# Fitting a minibinder to the helices of hemerythrin

How does a protein grip a surface that is already comfortable in water? This site on bacterial hemerythrin posed that problem: its helices mixed glycines, serines and charged residues with a few hydrophobic side chains, and a binder had to make up for the water it displaced.

The target sequence: MAYIDWNESYSVGVKTMDDQHKKLIGMINQLHDAMKEGKGSSEIGSVLSGLSDYTKYHFTAEEKLLKENNYPMLLIQENRHKEFITKLDEFQKDVSSKNLAISLKVRDFLRDWLINHISGEDKKYMKYLNDKGIN

The starting minibinder, 80 residues long: SEEERREIEERRRLYEDPDRVFLEMLERKRERIRELMREGDEESREEARQIFKSMAIMADFHPPYQRLIRRFLRELEEEQ

Every structure and binding effect described here was computed, and none was measured. Each design was made by editing the current lead, the best binder up to that point.

## Design 1

Q to R at position 50 and F to L at position 61 gave a predicted loss. On the binder's third helix, Q50 had touched target G45 and S46, while F61 had covered target G26, M27 and Q30. No reliable complex emerged, and neither edit could be singled out.

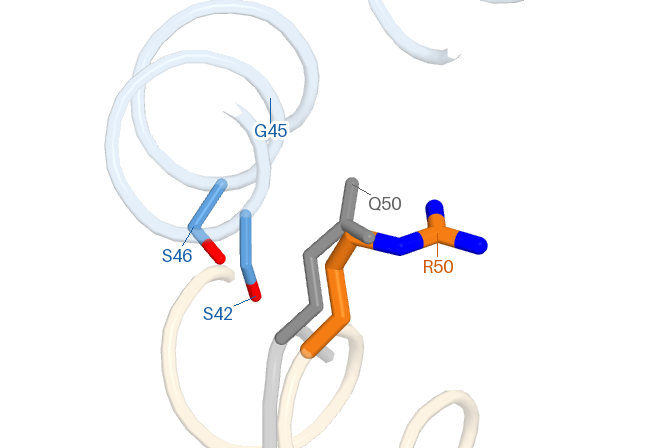
Q to R at position 50, with the old side chain gray, the new one orange, and target S42, G45 and S46 blue. In every panel, a dashed line is a polar contact in that particular model; the text goes by what most predictions agree on, which may be fewer bonds.

## Design 2

With Q to I at position 50, computed binding went up sharply. Isoleucine gave up glutamine's hydrogen bond to the target's G45 backbone, kept its own backbone bond to target S46, and packed against target S42 and S46. Binder M58 also reached target Y54. A branched hydrocarbon may have covered these small residues more cheaply than an amide that had to shed water. This became the current lead.

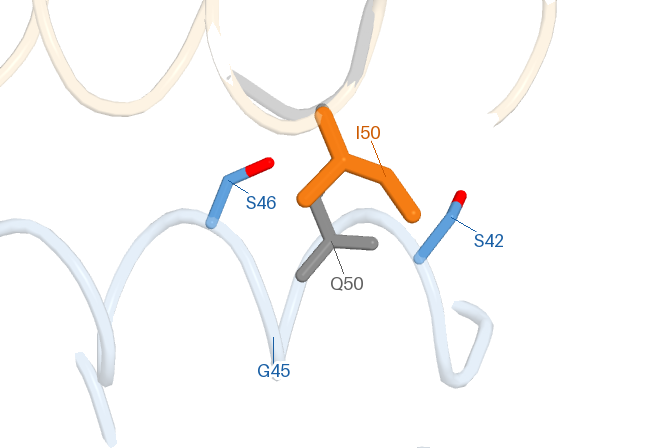
Q to I at position 50, beside target S42, G45 and S46.

## Design 3

I to Q at position 50, with M to Q at position 58, ranked far worse. The first edit undid the previous gain, and the second put a polar amide where methionine had lain against target G50, D53 and Y54. Both plausibly cost hydrophobic packing, though the binder could not be placed reliably.

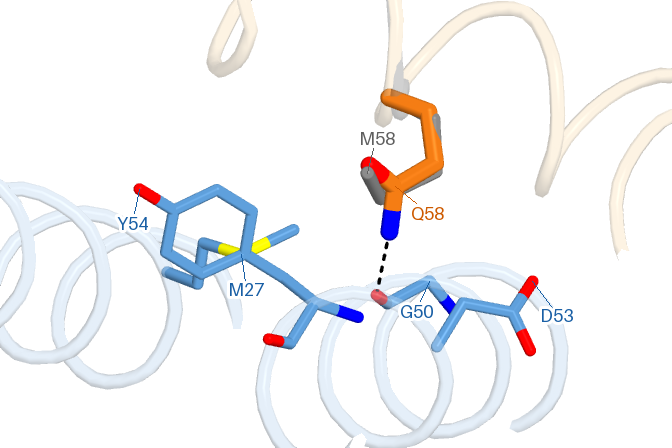
M to Q at position 58, with target M27, G50, D53 and Y54.

## Design 4

Computed binding went down with K to R at position 29, on the second helix. Lysine had hydrogen-bonded to target S49 and met target D53 through both packing and a salt bridge. Arginine kept only the salt bridge, suggesting that shape mattered as well as charge.

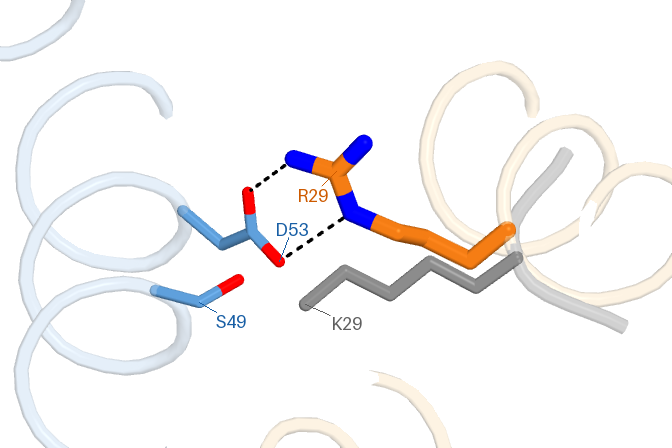
K to R at position 29, near target S49 and D53.

## Design 5

I to R at position 50, A to V at position 59 and H to F at position 62 brought a large predicted loss. A charge replaced the hydrophobic I50, and the loop histidine that had rested on target Y54 and Y57 was gone. Binder A59 had made no lasting contact. Without a dependable complex, the cause stayed unresolved.

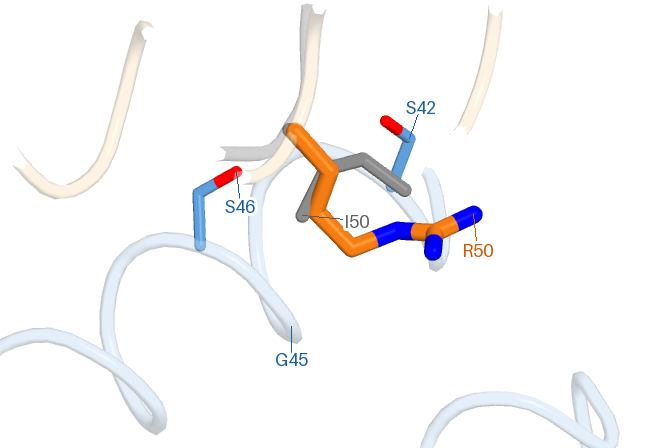
I to R at position 50, with target S42, G45 and S46.

## Design 6

M to Y at position 25, R to Y at position 49 and I to Q at position 50 ranked far worse. Binder M25 had packed against target D53 and K56, while binder R49 had only grazed target S46. Losing I50 may have been enough, and the uncertain structure left the tyrosines' role unknown.

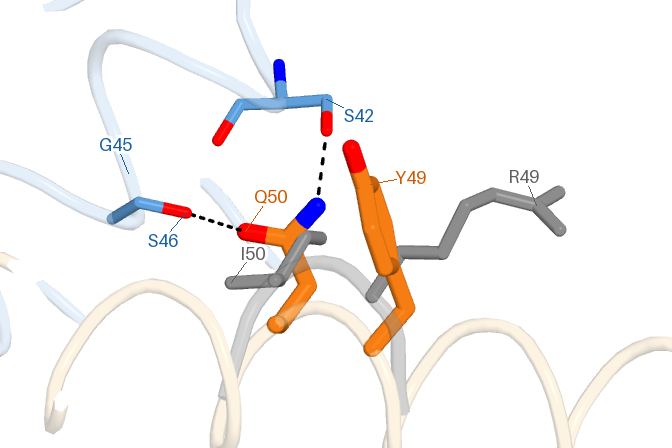
I to Q at position 50 and R to Y at position 49, near target S42, G45 and S46.

## Design 7

S to Y at position 54 sent computed binding steeply down. The serine, on the third helix, had sat against target S46 and S49. No convincing arrangement was found with tyrosine, probably because its ring needed more room than the helices left.

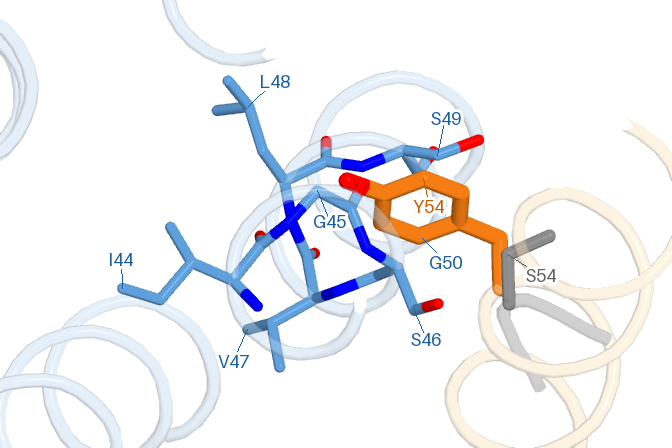
S to Y at position 54, overlaid on the earlier design's pose beside target I44 through G50.

## Design 8

P to L at position 18, paired with K to R at position 29, produced a large predicted loss. The second-helix proline had nestled against target Y57, T60, A61 and K64. Leucine may have disturbed that fit, but the arginine had already ranked worse alone, and no trustworthy complex separated their effects.

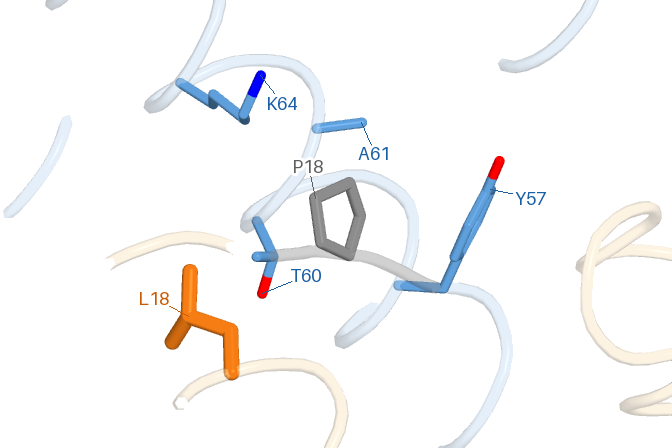
P to L at position 18, overlaid on the earlier design's pose with target Y57, T60, A61 and K64.

## Design 9

K to R at position 29, paired with F to W at position 61, ranked better. In the current lead, F61 had touched target G26 and M27. Tryptophan kept both, reached target K23 and hydrogen-bonded to target Q30, while R29 again held only its salt bridge to target D53.

Since arginine alone had ranked worse, the gain pointed to tryptophan, whose broad ring can cover an exposed glycine while offering an NH to a polar neighbour. Both edits were carried forward.

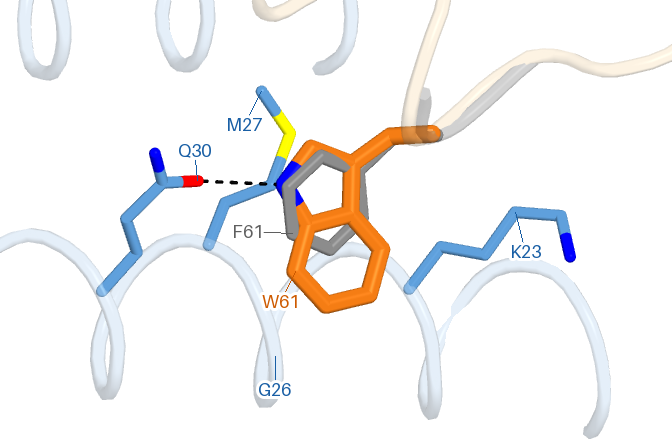
F to W at position 61, with target K23, G26, M27 and Q30.

## Design 10

K to G at position 53 gave a predicted gain. It removed a third-helix salt bridge to target E43 and most of that position's contact with target S46, and binder I50 stopped packing on that serine too. These lost contacts did not explain the result, but the design became the current lead.

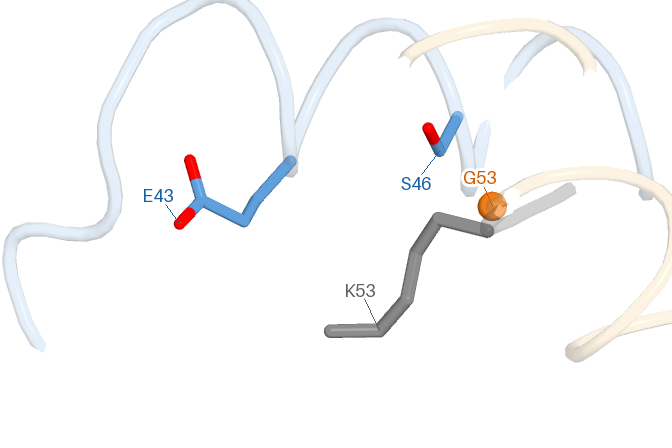
K to G at position 53, near target E43 and S46.

## Design 11

H to M at position 62 left computed binding about level. Methionine lay against target Y54 and Y57 as histidine had, and binder W61 added a backbone hydrogen bond with target K23. The tyrosines seemed to accept either partner, and histidine stayed.

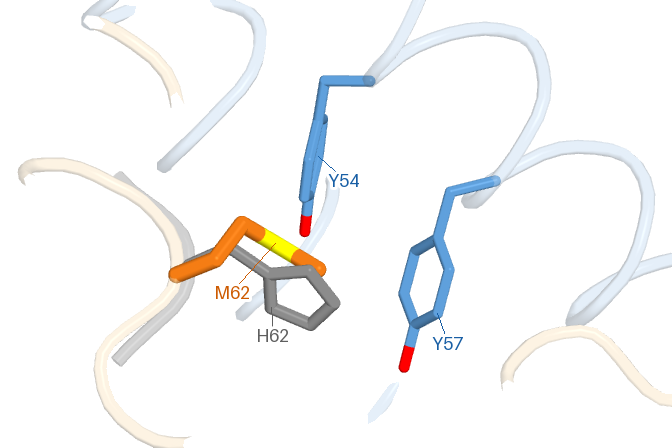
H to M at position 62, beside target Y54 and Y57.

## Design 12

L to F at position 14, D to N at position 19 and E to L at position 46 ranked worse. Before and after, position 14 had no steady contact and position 19 only brushed target Y57. Leucine lost the hydrogen bond from binder E46 to target S42, a possible cause that was not tested alone.

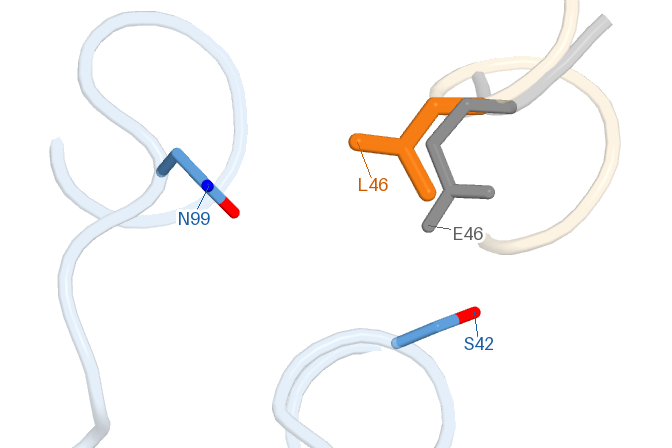
E to L at position 46, with target S42 and N99.

## Design 13

Computed binding went far down with W to E at position 61. Tryptophan had spanned target K23, G26 and M27 and bonded to target Q30. A smaller, charged side chain presumably could not replace that cover, and the binder had no well-defined placement.

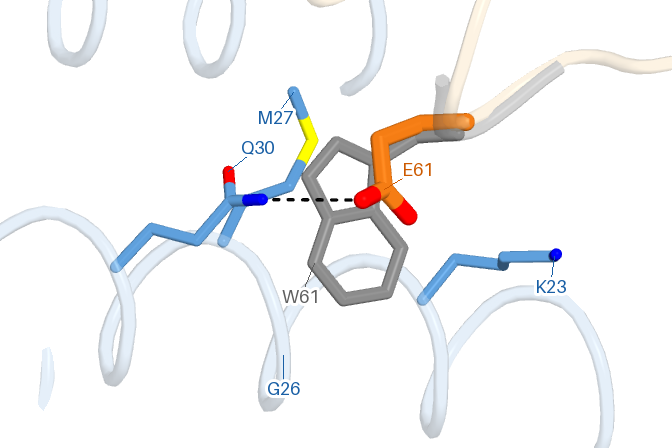
W to E at position 61, near target K23, G26, M27 and Q30.

## Design 14

S to Y at position 54, now tried alongside R29, G53 and W61, again gave a large predicted loss. Serine had still rested on target S46 and S49, and tyrosine again yielded no credible complex. Removing the neighbouring side chain apparently had not made room for a ring.

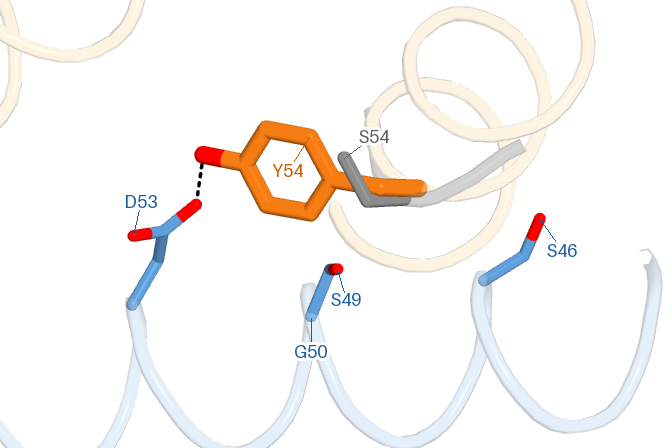
S to Y at position 54, with target S46, S49, G50 and D53.

## Design 15

E to R at position 46 ranked about the same. A hydrogen bond to target S41 replaced the one to target S42, while the new positive charge sat near target K98. Hydrogen bonding may have mattered more here than the sign of the charge. The edit was not kept.

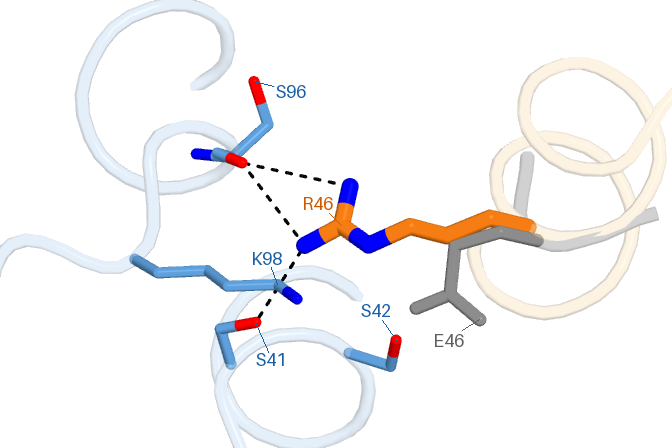
E to R at position 46, among target S41, S42, S96 and K98.

## Design 16

M to I at position 25, H to M at position 62 and P to D at position 64 left computed binding essentially unchanged. I25 touched target D53 and K56, where methionine had by now touched only the aspartate. M62 stayed on the target tyrosines, and position 64 still made no steady contact. Binder V21 gained target T60 while binder M58 lost target D53. The current lead stood.

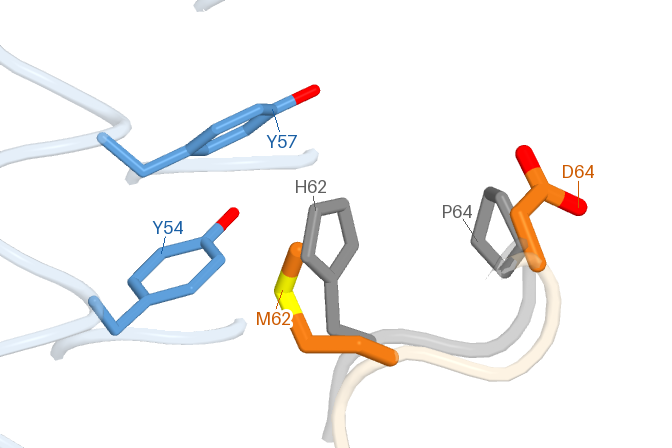
H to M at position 62 and P to D at position 64, with target Y54 and Y57.

## Design 17

A large predicted loss followed P to V at position 18 and I to Q at position 50. Valine retained proline's contacts with target Y57, T60, A61 and K64. Glutamine packed on target G45 and S46 instead of S42. Design 2 made glutamine the likelier cause, without clearing valine.

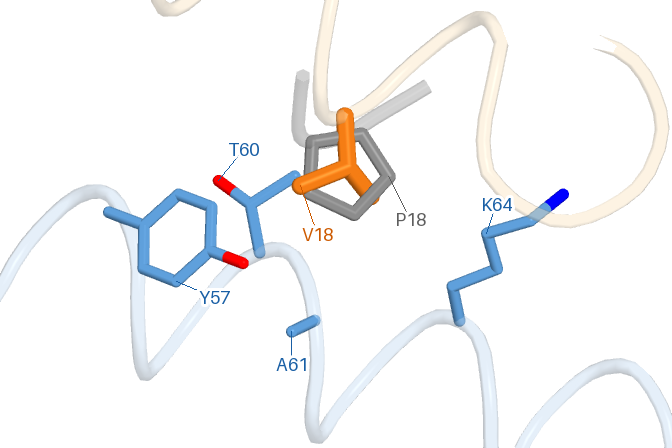
P to V at position 18, beside target Y57, T60, A61 and K64.

## Design 18

E to Y at position 16, R to Y at position 29 and E to G at position 46 ranked far worse. From its loop, Y16 gained packing on target E63, K64 and K67 and a hydrogen bond to target E78. However, Y29 traded the salt bridge with target D53 for a hydrogen bond and packing, G46 lost target S42, and binder P18 lost target K64. The new contacts apparently did not repay those costs.

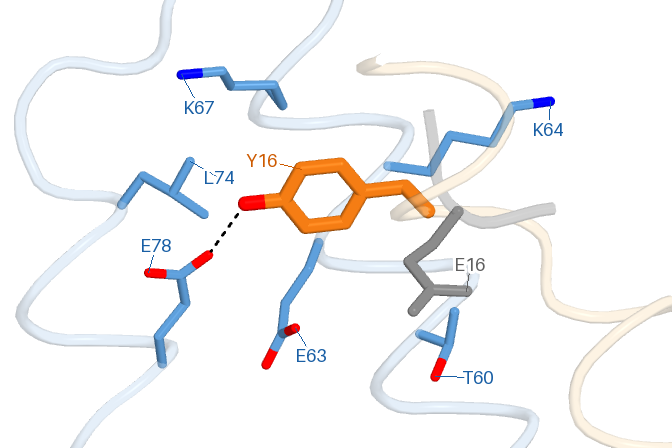
E to Y at position 16, with target residues including E63, K64, K67 and E78.

## Design 19

With M to I at position 25, S to G at position 54 and D to K at position 60, computed binding went up. I25 added target K56, and K60 hydrogen-bonded to target Q30 where aspartate had made no steady contact. G54 only skimmed the surface, while binder F22, I57 and M58 gained target D53, G50 and M27, respectively.

Glycine may have let the helices settle closer, consistent with tyrosine's losses there, but no variant isolated it. All three edits were kept.

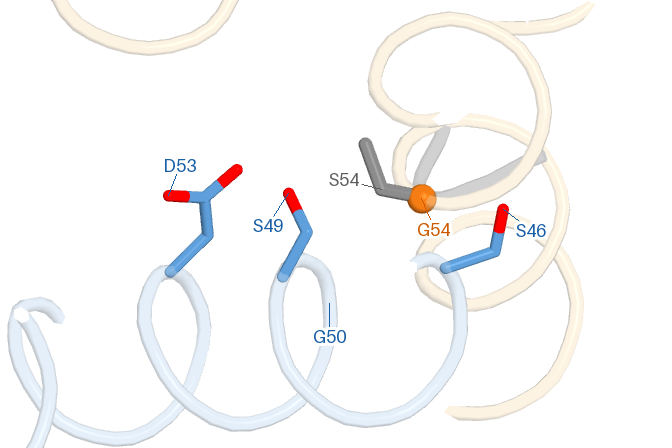
S to G at position 54, near target S46, S49, G50 and D53.

## What this target wants from a binder

Design 19 was the best overall, ranking far better than the start with a confidently predicted interface. It carried I25, R29, I50, G53, G54, K60 and W61.

Its sequence: SEEERREIEERRRLYEDPDRVFLEILERRRERIRELMREGDEESREEARIIFGGMAIMAKWHPPYQRLIRRFLRELEEEQ

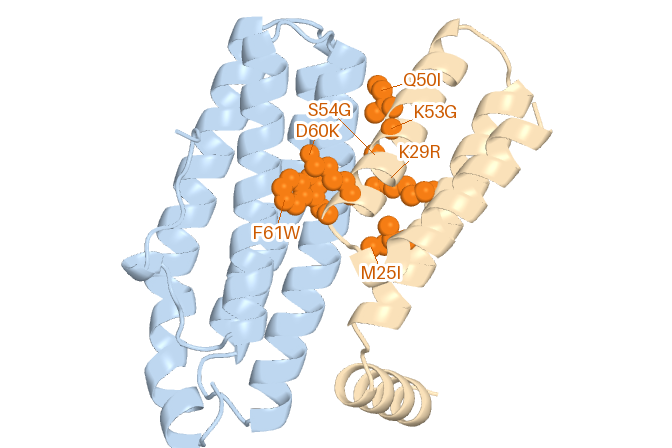
The final complex, with the target pale blue, the binder pale orange, and side chains that differ from the start as orange spheres.

The predictions most clearly favored a branched hydrophobic residue at binder position 50, against target S42 and G45, and tryptophan at position 61, covering target K23, G26 and M27 and bonding to Q30. Between them, they favored glycine at 53 and a small residue at 54, while binder I57 and M58 supplied hydrophobic packing around target G50.

Binder P18, F22 and I25 extended the modelled packing from target D53 to K64. Position 29 supplied a positive charge for target D53, with lysine preferred in the direct comparison even though arginine was carried along. Position 46 accepted either glutamate or arginine as a hydrogen-bonding partner, and position 62 accepted histidine or methionine.

The predictions argued against glutamine at 50, a bulky ring at 54 and a negative charge at 61. Arginine at 50 and glutamine at 58 also appeared only in losing designs, though always with other edits. Overall, they favored close hydrophobic cover of the target's small residues, with little bulk where the helices met.